The binder is an antibody Fv directed at a bacterial YdhG-like domain-containing protein. All structures and binding effects described here are inferred by computation, not observed.

Target sequence: MVEVNAGKWFDSVATDQQPIADRLRQLVFATVPCAVEEIKWSRPCYKVGGKLFCYLQTAKSHVTLGFQNGTSLDDPYGLLEGTGKDMRHTKIRSSAEINEVALLEQAAR

Starting design: VH: QVQLQQSDAELVKPGASVKISCKASGYTYTNNAFHWVKQKPEQGLEWIGYINLSDGKTKYNEKFKGKATLTADKSSSTAYMQLNSLTSEDSAVYFCKMNRPSYWGQGTTLTVSS VL: DIVMTQSQKFMSTSLGNRVSVTCKASQNVRNYLAWFQQKPGQSPKTLIYSATNRHSGVPDRFTGSGSGTDFTLTINNVQSEDLAEYFCQQLYRLPLTFGGGTKLEIK

The predicted pose of the binder on its target:
Amino acid sequence: MVEVNAGKWFDSVATDQQPIADRLRQLVFATVPCAVEEIKWSRPCYKVGGKLFCYLQTAKSHVTLGFQNGTSLDDPYGLLEGTGKDMRHTKIRSSAEINEVALLEQAAR
Amino acid sequence: QVQLQQSDAELVKPGASVKISCKASGYTYTNNAFHWVKQKPEQGLEWIGYINLSDGKTKYNEKFKGKATLTADKSSSTAYMQLNSLTSEDSAVYFCKMNRPSYWGQGTTLTVSS
Amino acid sequence: DIVMTQSQKFMSTSLGNRVSVTCKASQNVRNYLAWFQQKPGQSPKTLIYSATNRHSGVPDRFTGSGSGTDFTLTINNVQSEDLAEYFCQQLYRLPLTFGGGTKLEIK
Repeated sequence: MVEVNAGKWFDSVATDQQPIADRLRQLVFATVPCAVEEIKWSRPCYKVGGKLFCYLQTAKSHVTLGFQNGTSLDDPYGLLEGTGKDMRHTKIRSSAEINEVALLEQAAR
Repeated sequence: QVQLQQSDAELVKPGASVKISCKASGYTYTNNAFHWVKQKPEQGLEWIGYINLSDGKTKYNEKFKGKATLTADKSSSTAYMQLNSLTSEDSAVYFCKMNRPSYWGQGTTLTVSS
Repeated sequence: DIVMTQSQKFMSTSLGNRVSVTCKASQNVRNYLAWFQQKPGQSPKTLIYSATNRHSGVPDRFTGSGSGTDFTLTINNVQSEDLAEYFCQQLYRLPLTFGGGTKLEIK
């Protein structure tokens, strides 16, 4: 039921987080038009050329934008965090000032 | 509402070091980085670097490597910038700044007296 | 490094006029451009982020436009409190860089 289910996943996001999730989804496709969206591990995952580059995940008070190879990204705003070997993420609590185009461009390469 | 409160103005002699602080209050957990900016009269603004509060990661403008050292205390939401081997060229106002959302500290004036 | 150029260092205008401050990037910075206002003796205040979006609390007479390399901050119906210096900054690549500033005087 996975594929339905990006739409269903987004519909199930809490009302106060829906603008953030929707804006990030738009931004992924605006930045990487050929991205393929799949639900994996109960979250939207984005691939290009078969390679996962980012994902979304909700939490109680934010939406996470995660990057599979986040340690390799140039992070001009200094917004990436995390302690994993390769993955990094940023936590987004407001749809204002969302502009992760540079990170998405890098991650999709 | 976030406020960035910087330490008081400093008057120092050439060759000394100084440590400027920037404390966030009203901070939510979404702020991950403190940026530092130098402003000299009539010369505009220069980006010095940032420190990510969550993991202590730093990035420096190459121009300021060796001059500036960025540190942070996560538990107090405070960032620090130490400036070493001061000269008159280091006399400036120094700002700390966040970028998401965008907030500026009030500035710390450093005067290096010859 | 990406060089940000504000070709006009000083501008003069009258109350109620429209004024445009320009900023040119030496490389494509997409929409990673911010505008700041700095009044004498104060810290900068963010006016515009992502080239065109007003920061919270900024009057709608301030408008940002452009993308890529050519950017404009437009102030409609200039008010006395708009006496300030205006800076652009690119946030696309490290090191982050600022324009040289444009001082707005009101006759």

H: and L: mark the antibody's heavy and light chains, each numbered sequentially, and unprefixed residues belong to the target. The antibody gathers around the target loop running from D74 to E81, with H:H35, H:Y50, H:N99, L:Y32 and L:L91 against Y77. H:R100 forms a salt bridge with E100, while the light chain reaches E97, N99 and the helix bearing V101, A102 and E105. Each design is compared with the parent sequence, meaning the best so far.

## Design 1

What does L:N31D do in CDR-L1? The design ranks about the same and is not kept. Aspartate gives up asparagine's hydrogen bond to N99, and H:Y50 loses its packing on Y77. A new hydrogen bond from H:R100 to the K91 backbone may compensate.

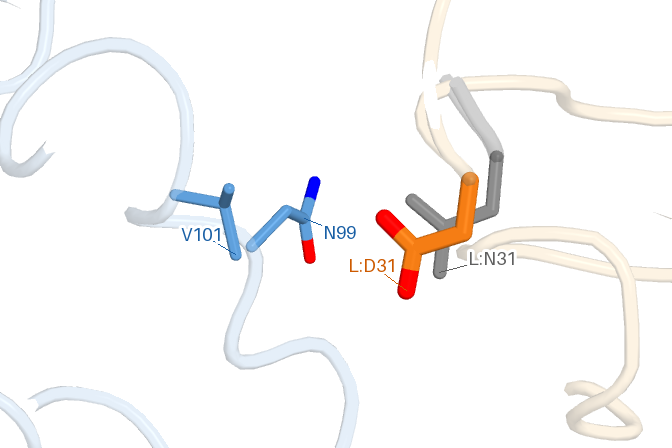
L:N31D near N99 and V101, with the old side chain gray, the new one orange and target residues blue. Only one of the repeated predictions is pictured each time, with dashes for its possible hydrogen bonds; the text follows the consensus of the predictions, so the two can differ.

## Design 2

How do H:T30D and H:N99G fare together? Predicted binding is essentially unchanged, so the parent stays. In CDR-H1, threonine has no steady contact, whereas aspartate pairs with K91 but also approaches the like-charged E81. In CDR-H3, glycine gives up the packing on Y77. Gains and losses may cancel.

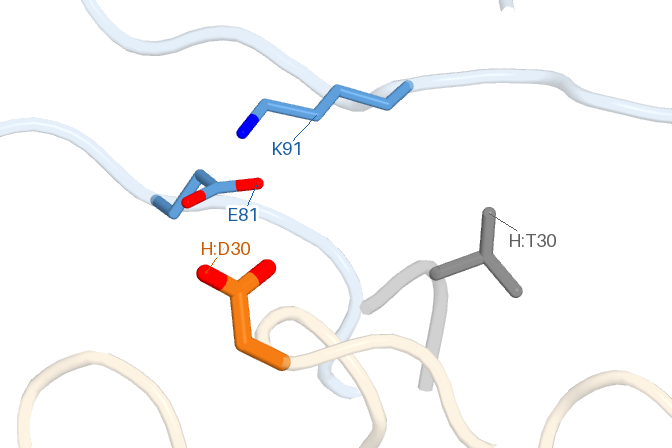
H:T30D near E81 and K91, with the old binder laid onto the new pose.

## Design 3

What about H:N99G alone? It ranks level with the parent and is set aside. Glycine only grazes Y77, while H:N31 and L:Y49 gain hydrogen bonds to the backbones of K91 and A96. The asparagine appears dispensable.

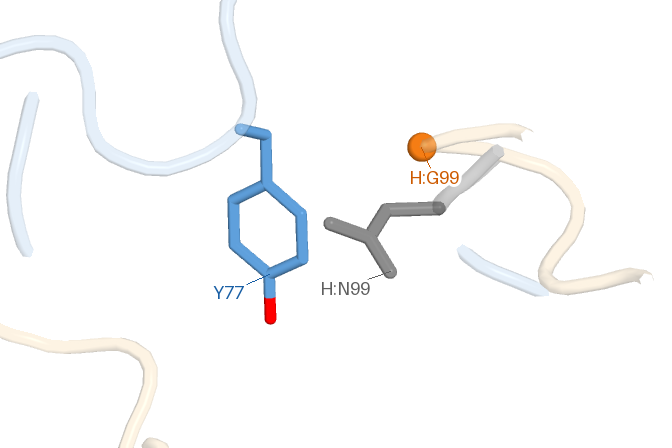
H:N99G beside Y77.

## Design 4

Does L:L94P in CDR-L3 matter? The modelled interface holds steady, and the swap is not adopted. Proline rests against P76 as leucine does, suggesting that either nonpolar side chain serves. New links from H:K59 to D74 and from H:R100 to the K91 backbone bring no net advantage.

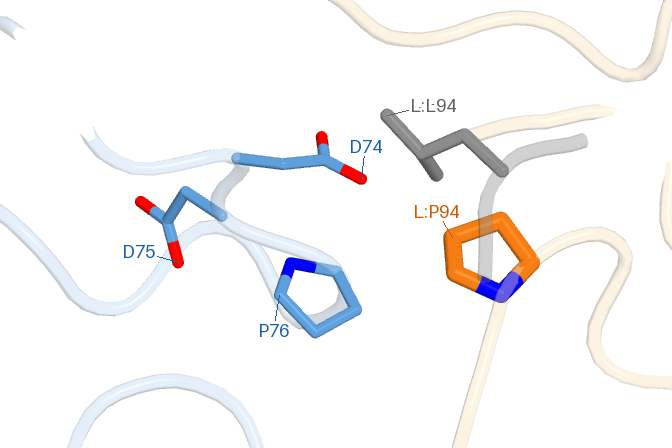
L:L94P with D74, D75 and P76.

## Design 5

What follows from H:N32Y with L:R30G? The ranking is much the same, leaving the parent in place. The heavy-chain swap loses packing on L79, and the light-chain swap removes the salt bridge to E105. Neither new residue finds a steady partner, so the contacts do not explain the tolerance.

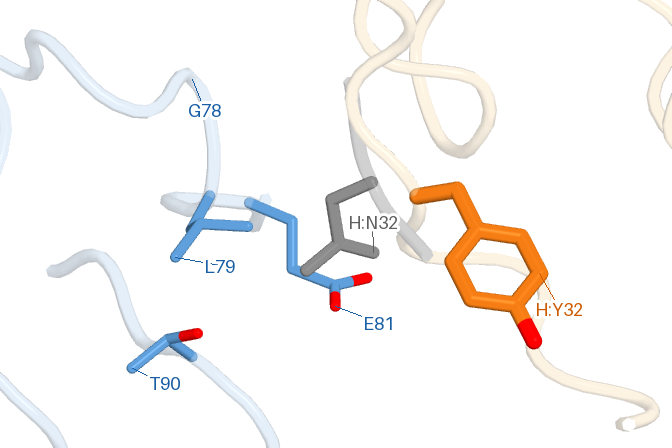
H:N32Y with G78, L79, E81 and T90.

## Design 6

How does the antibody respond to H:Y50S and L:Y32W? It is predicted to bind far more weakly, and both swaps are dropped. In the parent, both tyrosines lie against Y77 and hydrogen-bond to target backbone. The variant has no reliable placement, so its contacts are unknown. Serine may leave a gap in CDR-H2, or tryptophan may crowd CDR-L1.

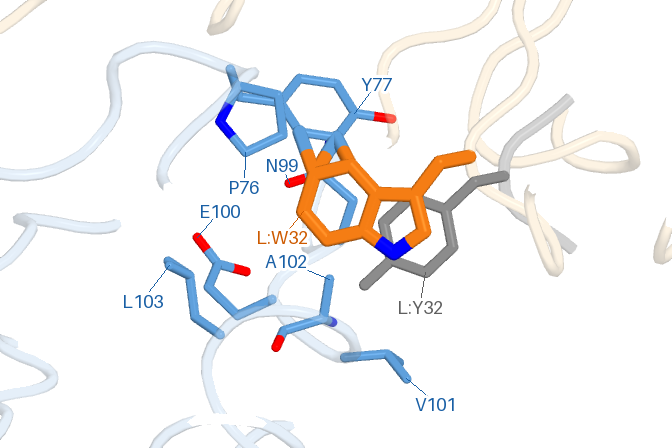
L:Y32W with P76, Y77 and the stretch from N99 to L103.

## Design 7

What happens with H:A33F and H:R100V? The design ranks far worse and is discarded. The parent's small CDR-H1 alanine sits against G78, where a phenyl ring may not fit. Valine cannot reproduce arginine's salt bridge to E100 or hydrogen bond to T90. The binding geometry is uncertain, and either swap could be responsible.

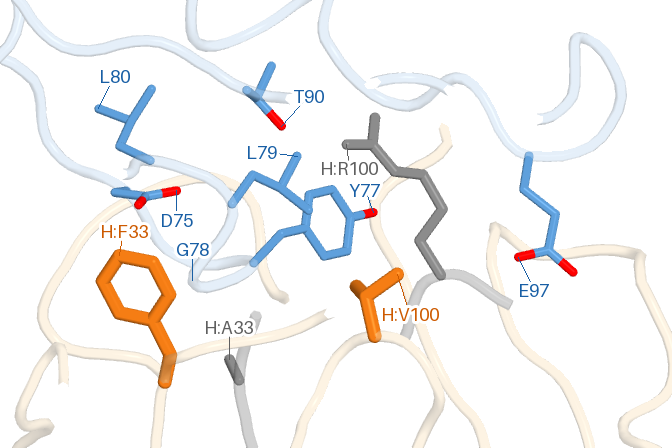
H:R100V and H:A33F with D75, Y77, G78, L79, T90 and E97.

## Design 8

What is the effect of H:N99D plus L:L91R? The modelled interface deteriorates sharply, so neither is retained. Both original CDR3 residues press against Y77, and the variant settles into no dependable arrangement. Burying charges beside an aromatic ring is plausibly costly, though neither swap is tested alone.

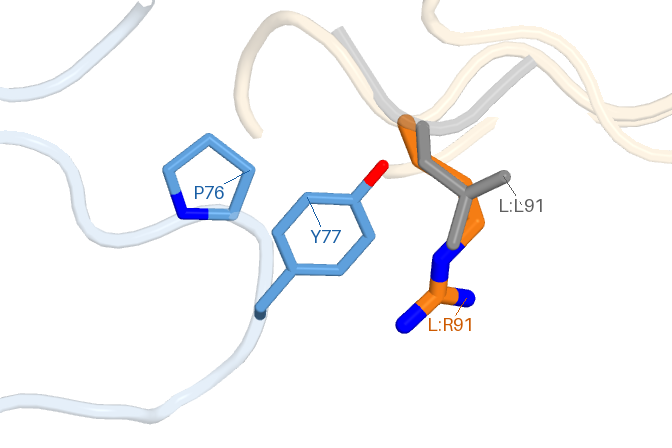
L:L91R beside P76 and Y77.

## Design 9

How does H:T30D fare alongside H:N99I? This design is predicted to bind more tightly and becomes the parent sequence. Isoleucine keeps the packing on Y77 with a wholly nonpolar side chain, which may suit the ring better than an amide does. H:D30, like the threonine, has no steady contact here. Elsewhere, H:K57 pairs with D75 and L:L94 reaches D74. Isoleucine is a plausible contributor, but its effect is not isolated.

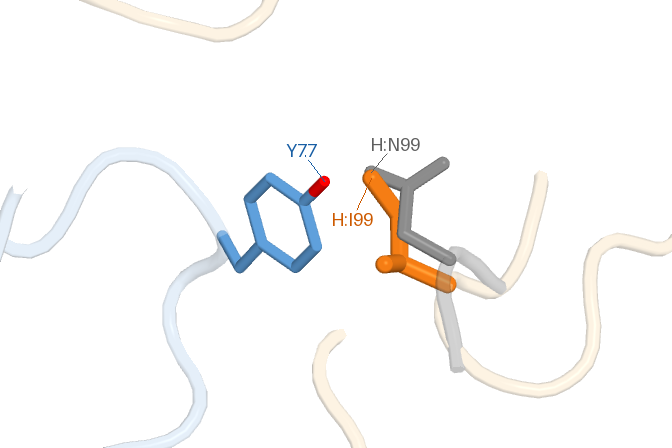
H:N99I beside Y77.

## Design 10

What does L:Y32L do in CDR-L1? The modelled interface improves greatly, and the swap is carried forward. Tyrosine touches Y77, N99, V101 and A102 and hydrogen-bonds to the backbone from N99 to A102, whereas leucine rests only against N99. The H:S102 backbone gains a hydrogen bond to E97, and L:L94 leaves D74. Lost contacts cannot explain the gain, but a smaller side chain may ease crowding at the start of the helix.

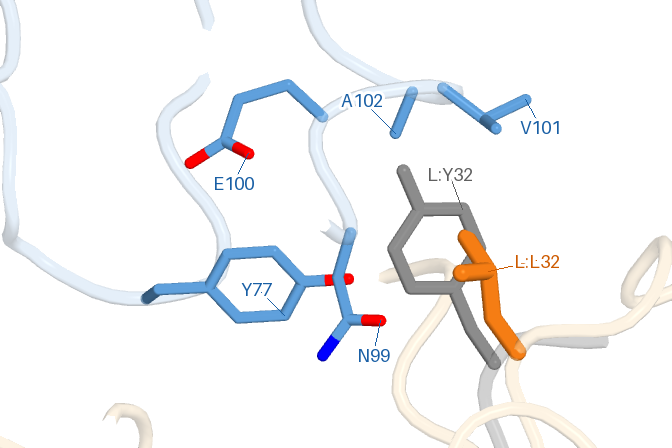
L:Y32L with Y77, N99, E100, V101 and A102.

## Design 11

Where do H:N31R and H:P101Q leave the design? It ranks worse, and the parent stands. The CDR-H1 asparagine lies against E81 and hydrogen-bonds to the K91 backbone, while arginine merely brushes R93. In CDR-H3, glutamine gains a backbone hydrogen bond to E97, which proline hardly touches, but H:R100 and H:S102 lose their contacts there. Removing proline may loosen the loop, and arginine may be ill suited to its basic neighbours.

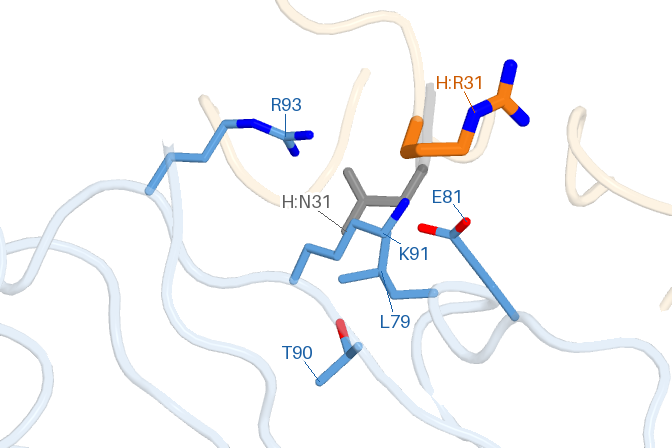
H:N31R with L79, E81, T90, K91 and R93.

## Design 12

What comes of H:F34M with L:L32T? The design ranks better and takes over as the parent sequence. Threonine trades leucine's packing on N99 for glancing contact with N99 and V101, and L:Y92 now lies against E105. This fits a preference for less bulk at L:32. Neither residue at H:34 touches the target steadily, but methionine could act indirectly, so the credit cannot be assigned.

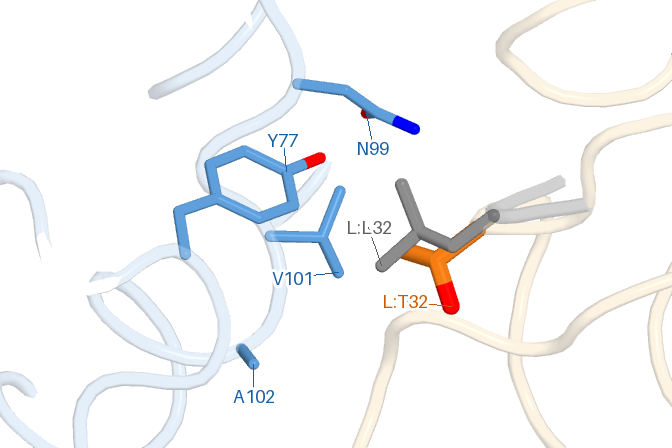
L:L32T with Y77, N99, V101 and A102.

## Design 13

How do H:Y50K and L:N31L perform? Predicted binding is far weaker, and the pair is rejected. Lysine preserves the hydrogen bond to the D75 backbone and the contact with G78, but not the packing on Y77. Leucine cannot make asparagine's hydrogen bond to N99, and H:N31 loses its bond to K91. Since design 1 tolerates losing the N99 bond, the missing ring is a reasonable suspect.

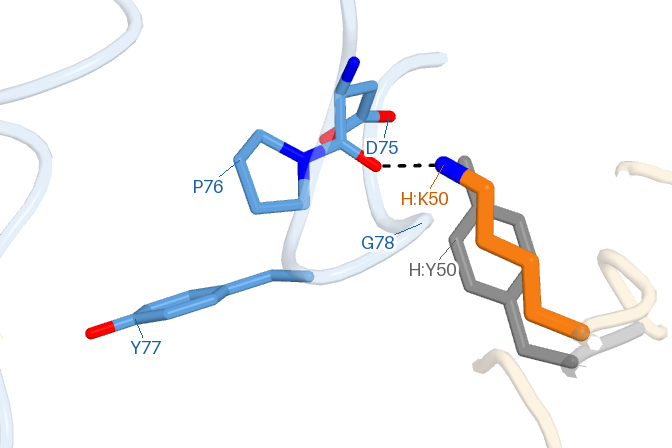
H:Y50K with D75, P76, Y77 and G78.

## Design 14

And H:Y50D combined with L:Y92F? The modelled interface deteriorates, so the parent is unchanged. Aspartate loses D75 and Y77 and only skims G78. In CDR-L3, phenylalanine stays against A102 but, lacking a hydroxyl, loses the hydrogen bond to E105, along with the packing there. H:N31 also releases K91. Added contacts from H:R100 and L:S50 apparently do not make up the difference.

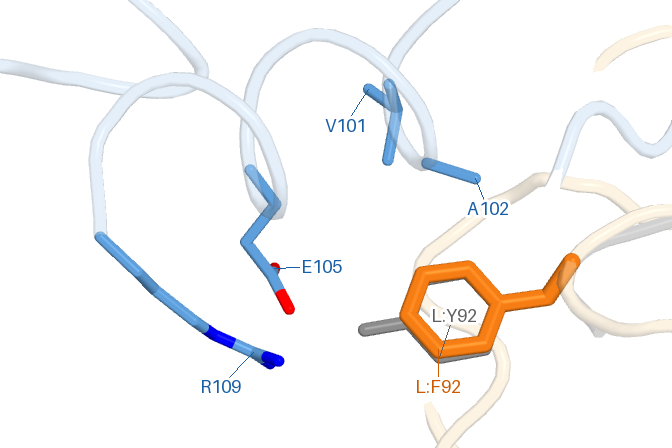
L:Y92F with V101, A102, E105 and R109.

## Design 15

What results from H:T28A and L:R30I? The design is predicted to bind more weakly and is not kept. Alanine, like threonine, scarcely reaches R93. Isoleucine lies against V101 and E105 but cannot form arginine's salt bridge, and both L:N31 and L:S50 lose their hydrogen bonds to N99, despite new contacts elsewhere. Design 5 loses that salt bridge without penalty, so the disturbance around N99 may matter more.

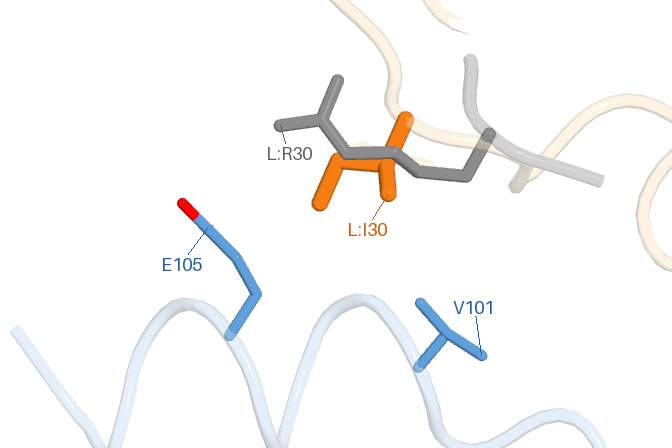
L:R30I beside V101 and E105.

## Design 16

How does H:H35Y with H:P101V compare? It ranks far worse and goes no further. The CDR-H1 histidine touches Y77 and hydrogen-bonds to its backbone, while the longer tyrosine makes no steady contact, perhaps because it does not fit. Valine, like proline, only grazes E97, where H:S102 gains a hydrogen bond and H:R100 loses its packing. Losing histidine seems the likelier cause, though the swaps are not separated.

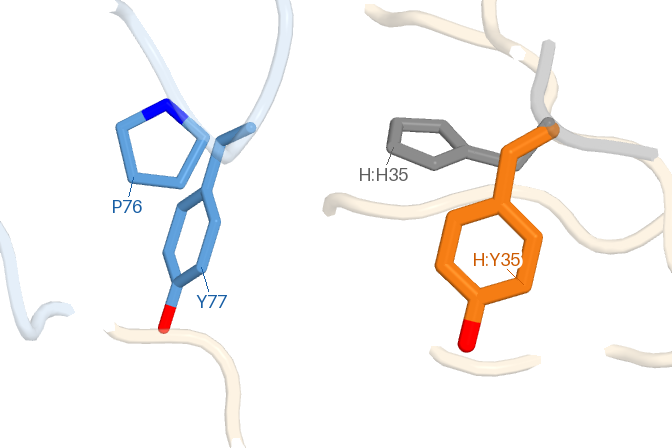
H:H35Y beside P76 and Y77.

## Design 17

What do H:Y50W and H:S54T do in CDR-H2? The design ranks about the same, so the parent remains. Tryptophan reproduces tyrosine's hydrogen bond to the D75 backbone and its packing on Y77 and G78, suggesting that either ring serves. Threonine makes fuller contact with E81 than serine does, while H:N31 loses its bond to K91.

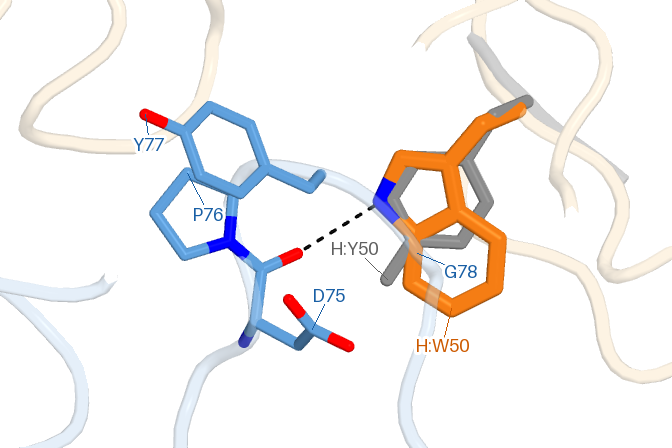
H:Y50W with D75, P76, Y77 and G78.

## The resulting antibody

Design 12 is the best overall. It carries H:T30D, H:F34M, H:N99I and L:Y32T, ranks far better than the starting design and has a confidently predicted interface. In this model, H:D30 forms a salt bridge with R93.

Final design: VH: QVQLQQSDAELVKPGASVKISCKASGYTYDNNAMHWVKQKPEQGLEWIGYINLSDGKTKYNEKFKGKATLTADKSSSTAYMQLNSLTSEDSAVYFCKMIRPSYWGQGTTLTVSS VL: DIVMTQSQKFMSTSLGNRVSVTCKASQNVRNTLAWFQQKPGQSPKTLIYSATNRHSGVPDRFTGSGSGTDFTLTINNVQSEDLAEYFCQQLYRLPLTFGGGTKLEIK

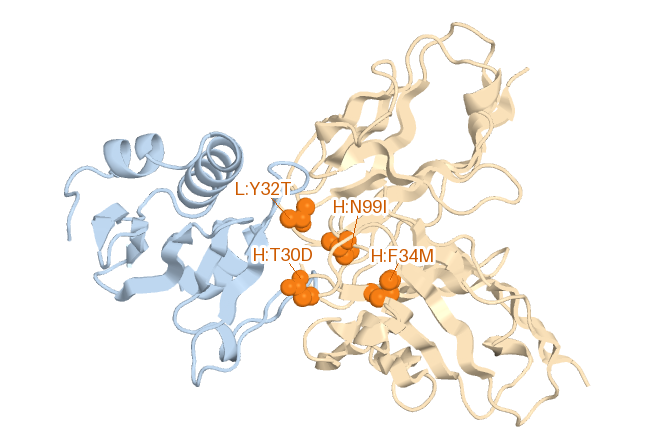
The whole final complex, with the target pale blue, the binder pale orange and side chains that differ from the start as orange spheres.

## What this target wants

The predictions favor a close, uncharged enclosure for the loop around Y77: histidine at H:35, an aromatic ring at H:50, nonpolar side chains at H:99 and L:91, and a small residue at H:33 against G78. At L:32, they favor something compact, such as leucine or threonine, over tyrosine. This is the clearest lesson, because L:Y32L produces a large predicted gain by itself.

Around that core, the best model uses polar partners: H:R100 for E100, H:N31 for K91 and R93, L:N31 and L:S50 for N99, and L:R30 and L:Y92 for E105. Some of these contacts can be lost without a predicted cost.

The predictions argue against charged swaps beside Y77, a non-aromatic residue at H:50, extra bulk at H:33, H:35 or L:32, and replacing H:R100 or H:P101. These warnings all come from paired swaps, so each is less certain for any one position.